Interviewer: What surface does this nanobody cover on its target, the HicB-like antitoxin domain-containing protein from Chlamydomonas?

The target sequence is: MKVSFVGVHFVFGPEWNEIWVPDVGGACVMASSIDEAMADITSQLEACLEDYTDTGRDIPPASDEAKAMVKAADMLKDFQVEMPGAYPQPTAQHVVVVTCELMDGRDSANVPSSYVPSGPDKGKHQPIYAK

The starting nanobody is: QVQLQESGGGLVQAGGSLRLSCAASGTIFSFNLMGWYRQAPGKERELVAGIFLRGITNYADSVKSRFTISRDNAKNTVYLQMNSLKPEDTAVYYCAAYSFNPNLASYWGQGTQVTVSS

Structure prediction before any mutation:
């Protein structure tokens, strides 16, 4: 079964792209390009969700785009308090949709509200809107 | 239990060099960010240098060109080469590490004193 979450793409500098999926702890990646970041976050999200199903936990509910953007901004702010100066201010941030395959029999029970992309190309980078 | 252990601090004359090391133990995972902070008496803790898992580095302006950060992911160890030391570099230097997994967590060493005499 396919599941989707909203991710936030931060641009921190040249060849410094990060995608954070704020609803799923540990679903964060860093890459030199957005295309690489999208591929990496797809694999990372799948691994994080497998940990939920392997331990019998419910998969977290997916936020909409506005809520995911706020959550990711709050996570960055909290990190900047914990480790001041570690990250520069992002020069851009965009909403992305991250879709992965969830293979166990808990899909319908564990995803009470999954994000449904509005575009045709699930699993690809589709910047909708940032800020 | 994740533990960070600093070494290499000490007393050095201005213009001298020191190399700090920080080894992480109690984990099998690599950190997303490792780095060094410093705190002088009466001042706030400040970033000196950070190095991300993919090798991106970040330096305080006051140490650029004089300090070099590197990491050995196989040893879970971060290094700070400090050249052309100045009295203003005198501080306690703390190793820091950051992980996203399973939740956001920062880890801090006990600190090592660096004293640069004029």
């Amino acid at each position: 079964m396919k599941v989707s979450f909203v991710g936030v793409h931060f641009v921190f500098g040249p060849e410094w792209n990060e995608i954070w999926v704020p609803d799923v702890g540990g679903a964060c990646v860093m890459a030199s390009s957005i295309d690489e970041a999208m591929a990496d976050i797809t694999s990372q999200l799948e691994a994080c969700l497998e940990d939920y199903t392997d331990t019998g936990r419910d998969i977290p509910p997916a936020s909409d785009e506005a809520k995911a953007m706020v959550k990711a901004a709050d996570m960055l702010k909290d990190f900047q308090v914990e480790m001041p100066g570690a990250y520069p201010q992002p020069t851009a941030q965009h909403v992305v949709v991250v879709t992965c395959e969830l293979m166990d029999g808990r899909d319908s029970a564990n995803v009470p509200s999954s994000y449904v992309p509005s575009g045709p190309d699930k699993g690809k980078h589709q910047p909708i809107y940032a800020k | 239990q994740v533990q960070l252990q600093e070494s290499g601090g000490g007393l050095v004359q201005a213009g001298g060099s020191l190399r700090l090391s920080c080894a992480a133990s109690g984990t099998i995972f690599s950190f997303n960010l490792m780095g060094w902070y410093r705190q002088a008496p009466g001042k706030e803790r400040e970033l000196v240098a950070g190095i991300f898992l993919r090798g991106i580095t970040n330096y305080a302006d006051s140490v650029k060109s004089r300090f070099t950060i590197s990491r050995d992911n196989a040893k879970n160890t971060v290094y700070l080469q400090m050249n052309s030391l100045k009295p203003e570099d005198t501080a306690v230097y703390y190793c820091a590490a950051y992980s996203f997994n399973p939740n956001l967590a920062s880890y801090w060493g006990q600190g090592t004193q660096v004293t640069v005499s004029s």

Designer: It covers a largely hydrophobic patch of strands, a helix and the loop after it, with acidic residues at the edges. All structures and outcomes here are computed, so experiments might disagree. Numbering runs sequentially along each chain and follows no antibody scheme.

Interviewer: Each step mutates the template, the best binder so far. What does Ile56→Gly + Tyr98→Arg + Phe100→Ile do?

Designer: It comes out behind in the prediction and is dropped. In the template, Ile56 in CDR2 rests on target Trp16, while in CDR3 Tyr98 meets target Phe79 and Met83, and Phe100 meets target Trp20 and Cys28. The variant cannot be placed reliably. A charged arginine may suit that greasy surface poorly, but no mutation is isolated.

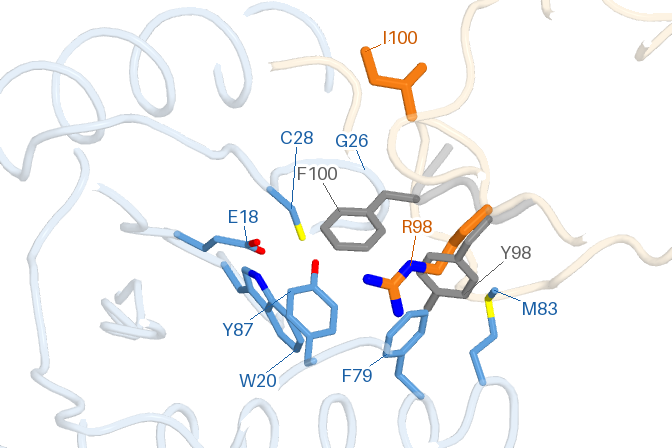
Phe100→Ile + Tyr98→Arg overlaid on the template's pose, with old side chains gray, new ones orange and target residues, including Trp20, Cys28, Phe79 and Met83, blue. The close-ups each come from a single predicted structure, whose polar contacts are dashed; the description keeps to bonds found in a majority of the models.

Interviewer: And Tyr98→Leu + Phe100→Val + Asn101→Ser, all in CDR3?

Designer: This is predicted to boost binding and becomes the template. Leu98 keeps target Phe79 and Met83 and adds Glu82. Val100 trades target Trp20 and Cys28 for Phe79, while Ser101 only grazes the surface. Binder Leu104 also moves from target Met75 to Asp78 and Phe79. Together, the aliphatic side chains seem to fit well around that phenylalanine ring.

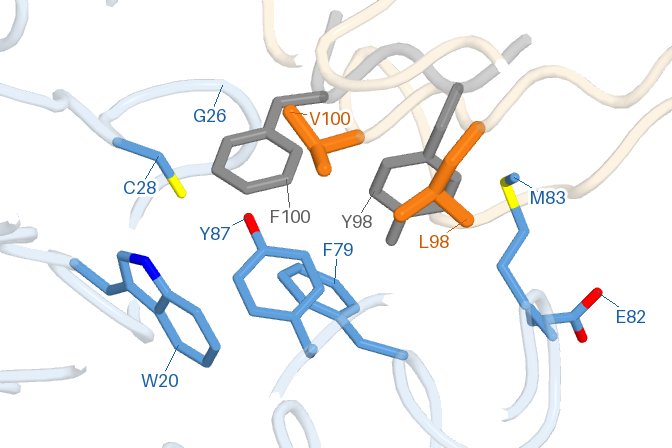
Phe100→Val + Tyr98→Leu with target Trp20, Cys28, Phe79, Glu82 and Met83.

Interviewer: What about Leu104→Ile, further along CDR3?

Designer: It is predicted to bind more tightly and is kept. The pose shifts, and Ile104 retains target Asp78 and Phe79 while exchanging Glu82 for Met75. Isoleucine is the same size as leucine but branches nearer the backbone, so its shape probably suits the helix better.

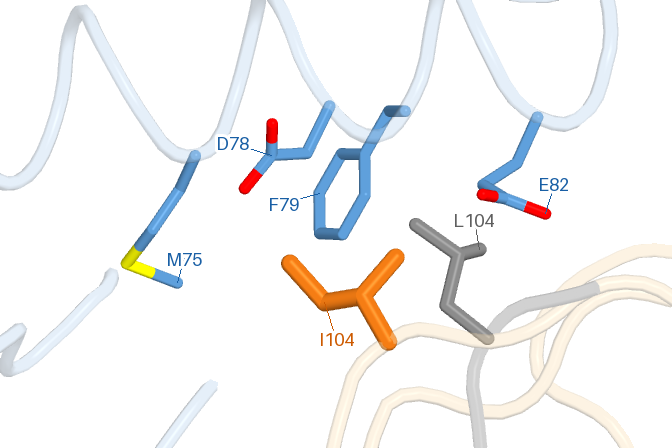
Leu104→Ile with target Met75, Asp78, Phe79 and Glu82.

Interviewer: How does Ser30→Gly + Leu98→Val + Ser101→Phe fare?

Designer: It comes out far behind in the prediction, with no dependable pose. Ser30 in CDR1 and Ser101 only brush the target, whereas Leu98 lies against target Phe79, Glu82 and Met83. Valine may be too short there, or phenylalanine too bulky at 101.

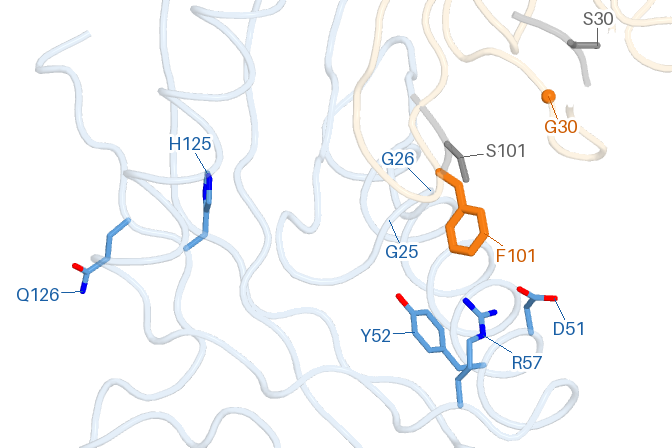
Ser101→Phe + Ser30→Gly with target Gly25, Gly26, His125 and Gln126.

Interviewer: And Leu33→Ile + Ile104→Leu + Ser106→Leu?

Designer: That is predicted to be strongly deleterious. In the template, Leu33 in CDR1 touches target Met83, Ala86 and Tyr87, Ile104 lies along the helix, and Ser106 in CDR3 hydrogen-bonds to target Glu82. The variant's placement is uncertain, but leucine lacks serine's hydroxyl, and the earlier gain at 104 is undone.

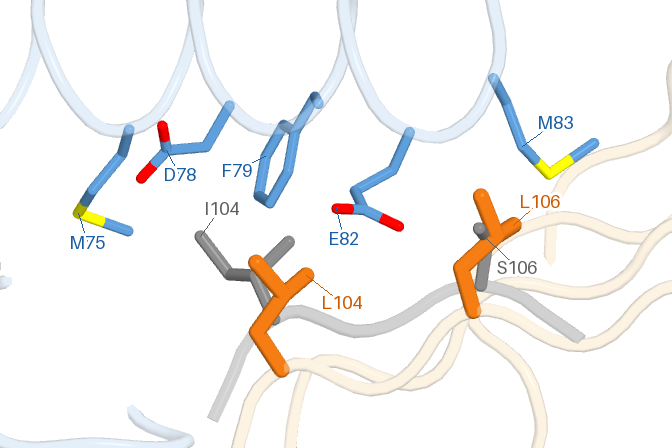
Ile104→Leu + Ser106→Leu overlaid on the template's pose, with target Met75, Asp78, Phe79 and Glu82.

Interviewer: What does Leu53→Asn do in CDR2?

Designer: It is predicted to be neutral, so the template stays. Leu53 leans on target Tyr129, while Asn53 finds no lasting partner in a shifted pose. That contact appears dispensable.

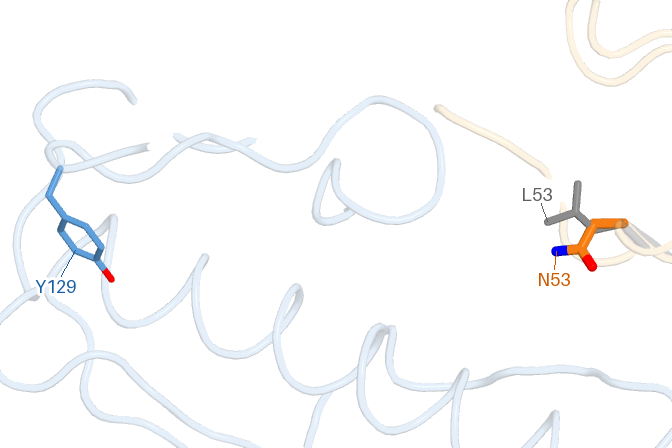
Leu53→Asn with target Tyr129.

Interviewer: And Ile28→Ser + Phe29→Gln + Ser30→His in CDR1?

Designer: It comes out level in the prediction and is not kept. The pose shifts, Phe29's contacts with target His125 and Gln126 disappear, and none of the new residues engages steadily. This stretch probably contributes little.

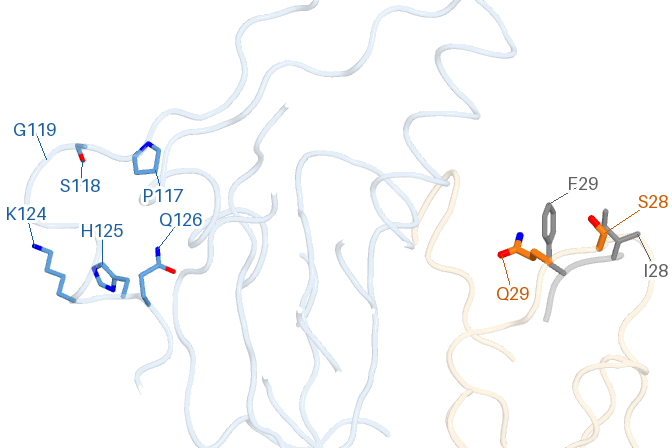
Phe29→Gln + Ile28→Ser with target Lys124, His125 and Gln126.

Interviewer: What happens with Ser30→Arg + Phe52→Tyr?

Designer: The pair is predicted to diminish binding. Arg30 merely skims target Gln44. Tyr52 in CDR2 keeps phenylalanine's contacts with target Trp16, Met30 and Tyr87 and adds a hydrogen bond to the Ala86 backbone. But the pose shifts, and binder Leu33 and Leu47 lose packing on that target loop, which may outweigh the new bond.

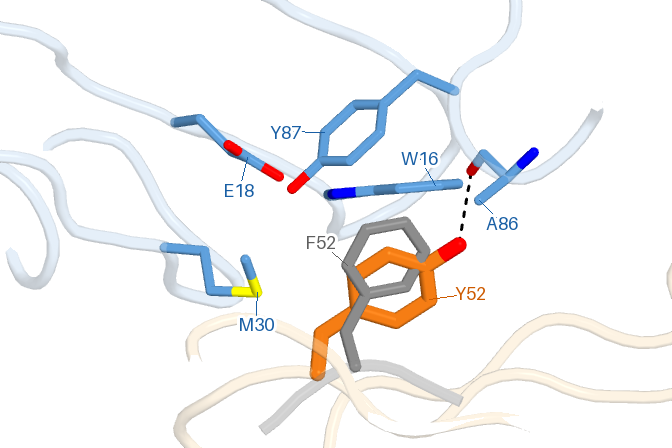
Phe52→Tyr with target Trp16, Met30, Ala86 and Tyr87.

Interviewer: How about Asn32→Asp + Phe52→Val + Leu53→Ile?

Designer: It is far inferior by the score. The pose moves, and binder positions 32 and 53 both lose target Tyr129. Val52 keeps target Met30 but loses Trp16 and Tyr87. Removing the broad aromatic ring is a plausible cause, though the other mutations may contribute.

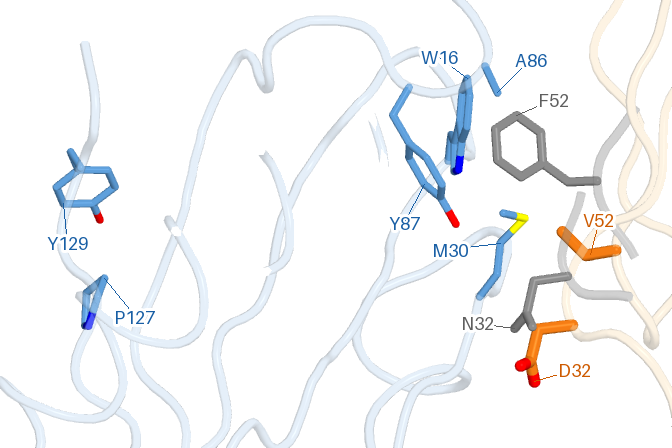
Phe52→Val + Asn32→Asp with target Trp16, Met30, Tyr87 and Tyr129.

Interviewer: And Arg54→Lys + Ser101→Glu + Ile104→Leu?

Designer: This variant is predicted to bind more weakly. Arg54 in CDR2 forms salt bridges with target Glu36 and Asp40 and hydrogen-bonds to the Met30 backbone. Of these polar links, Lys54 keeps only Glu36. Glu101 has no stable contact, and Leu104 gives up target Met75. Since leucine is already the inferior choice at 104, lysine need not be responsible.

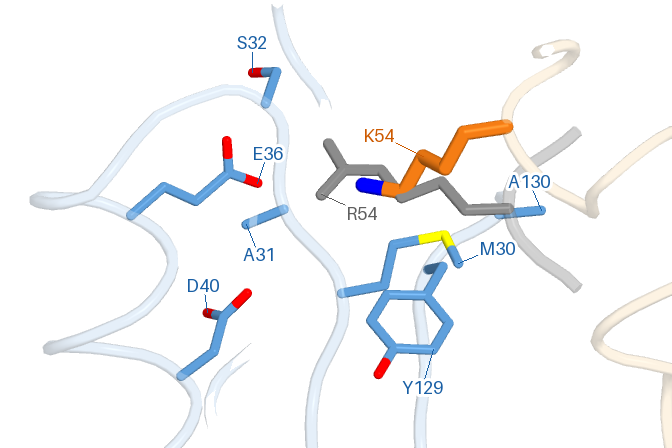
Arg54→Lys with target Met30, Glu36 and Asp40.

Interviewer: What about Phe29→Ser alone?

Designer: Predicted binding is essentially unchanged, and the template stays. Serine loses the ring's packing on target His125 and Gln126, again suggesting that those contacts matter little.

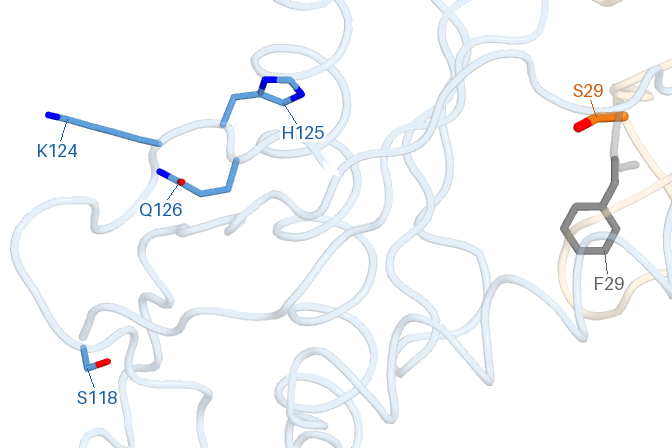
Phe29→Ser with target His125 and Gln126.

Interviewer: And Ser106→Leu alone?

Designer: It is predicted to diminish binding sharply, and no reliable pose emerges. Ser106 grips target Glu82 through hydrogen bonds involving both backbone and side chain. Leucine removes the hydroxyl and probably crowds the backbone pairing. This mutation could by itself explain the large loss in the earlier step containing it.

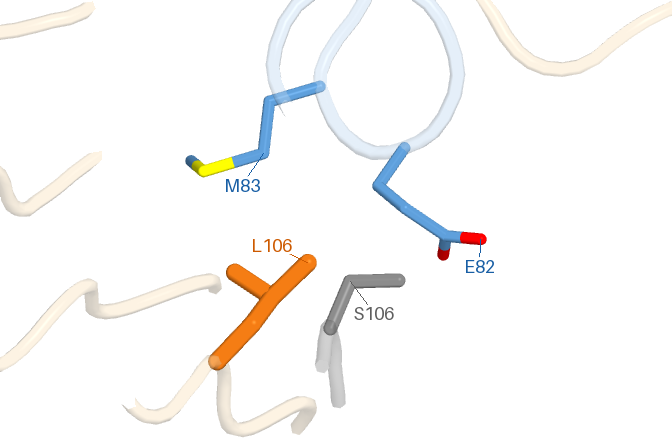
Ser106→Leu with target Glu82 and Met83.

Interviewer: How does Arg54→Asn + Asn58→Arg fare in CDR2?

Designer: It is about equal by the score and is not adopted. Asn54 still touches target Met30 but loses arginine's salt bridges and hydrogen bond. Arg58 preserves the bonds to the backbone of target Gly85 and Ala86 and adds packing on Trp16, Ala86 and Pro88. The effects may cancel, or both may be small.

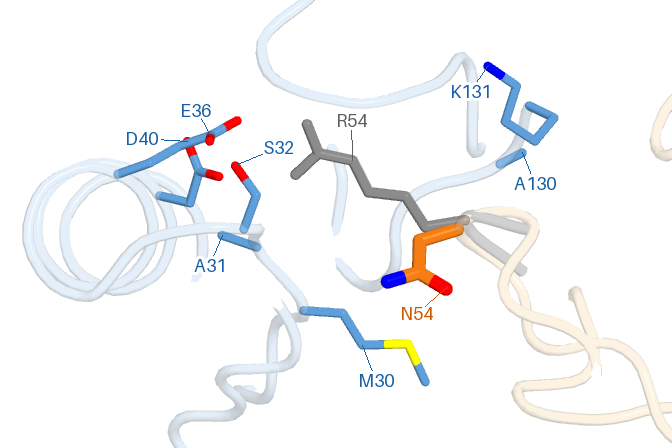
Arg54→Asn with target Met30, Glu36 and Asp40.

Interviewer: What about Ser30→Arg + Asn32→Tyr + Ser99→Asp?

Designer: It comes out ahead in the prediction and becomes the template. Where Asn32 in CDR1 touches target Tyr129, Tyr32 lies against target Glu18, Cys28, Val29 and Phe79, hydrogen-bonding to Glu18 and the Val29 backbone. The pose shifts, giving binder Val100 a backbone bond to target Gly26 while binder Leu33 and Leu47 shed some loop contacts. Arg30 and Asp99 have no steady partners, so tyrosine's ring and hydroxyl are the likeliest explanation, although that mutation is not isolated.

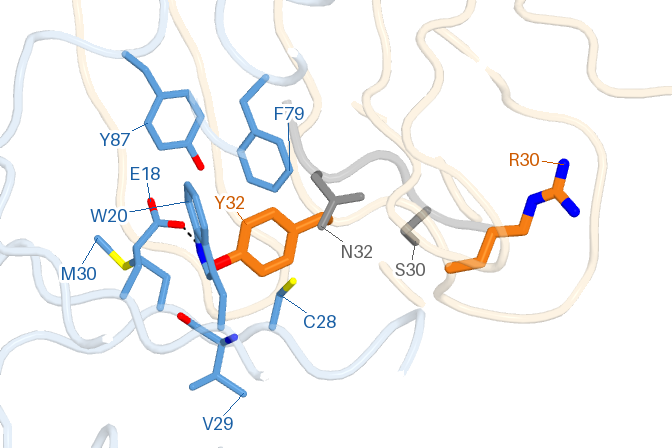
Asn32→Tyr + Ser30→Arg with target Glu18, Cys28, Val29 and Phe79.

Interviewer: And Leu53→Asn + Arg54→Asn?

Designer: The pair is predicted to be beneficial and is carried forward. Binder position 53 makes no lasting contact before or after. Arg54 pairs with target Asp40 in this template, whereas Asn54, after another shift, hydrogen-bonds to the backbone of target Met30. A short amide may fit this pose better. Both mutations appear in earlier neutral steps, so their effect seems to depend on context.

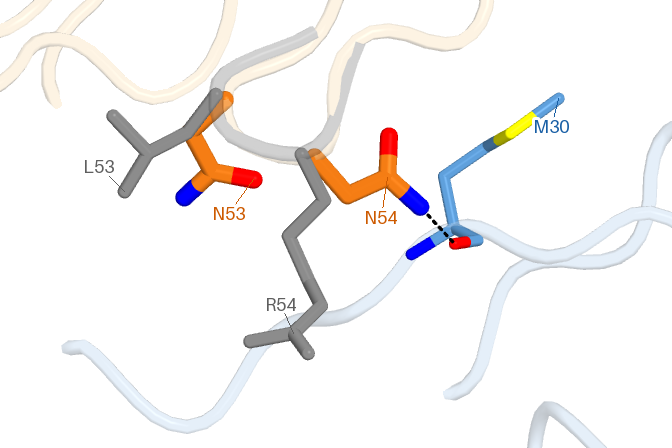
Arg54→Asn + Leu53→Asn with target Met30, the old binder overlaid on the new pose.

Interviewer: What does Thr27→Met + Phe29→Gln + Ile104→Phe do?

Designer: It is inferior by the score and is dropped. Binder position 27 has no steady contact either way, Gln29 loses phenylalanine's contact with target Lys122, and binder Phe52 loses target Glu18. Phe104 meets target Met75, Asp78 and Phe79 just as isoleucine does, so the contacts leave the cause unclear.

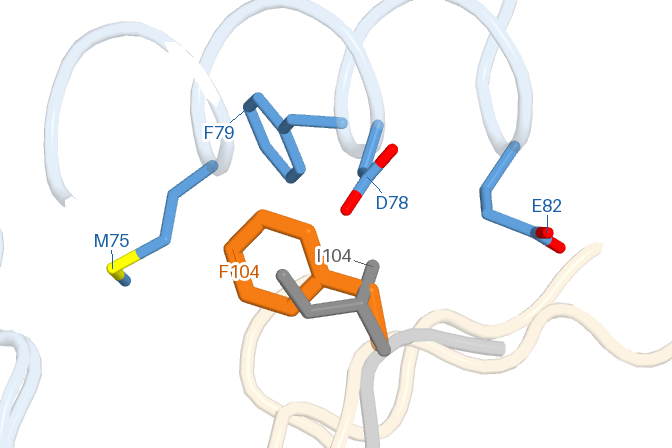
Ile104→Phe with target Met75, Asp78, Phe79 and Glu82.

Interviewer: Which design is best overall?

Designer: The one combining Ser30→Arg + Asn32→Tyr + Leu53→Asn + Arg54→Asn + Tyr98→Leu + Ser99→Asp + Phe100→Val + Asn101→Ser + Leu104→Ile. It comes out far ahead of the start in the prediction, with a confidently modelled interface.

Its sequence is: QVQLQESGGGLVQAGGSLRLSCAASGTIFRFYLMGWYRQAPGKERELVAGIFNNGITNYADSVKSRFTISRDNAKNTVYLQMNSLKPEDTAVYYCAALDVSPNIASYWGQGTQVTVSS

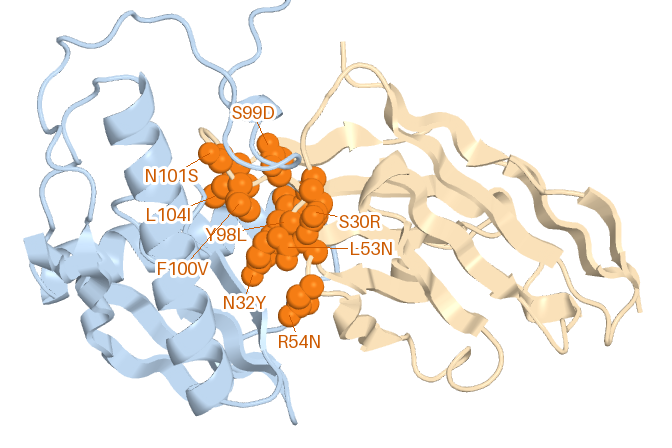
The whole final complex, with the target pale blue, the binder pale orange and side chains that differ from the start as orange spheres.

Interviewer: So what does this target want from a binder?

Designer: The predictions favor aliphatic side chains around target Phe79 and Met83, supplied by binder Leu98, Val100 and Ile104, with support from Leu33 and framework Tyr37. They favor a small hydrogen-bonding serine at binder position 106, against target Glu82. Over the target's strands, they favor the binder's aromatic Tyr32 and Phe52, with a short polar Asn54 in the final pose. Binder positions 28 to 30 look more tolerant.

The clearest thing to avoid is leucine at 106, followed by leucine at 104. Arginine or valine at 98, valine or tyrosine at 52, and phenylalanine at 104 are also suspect, though each appears only alongside other mutations.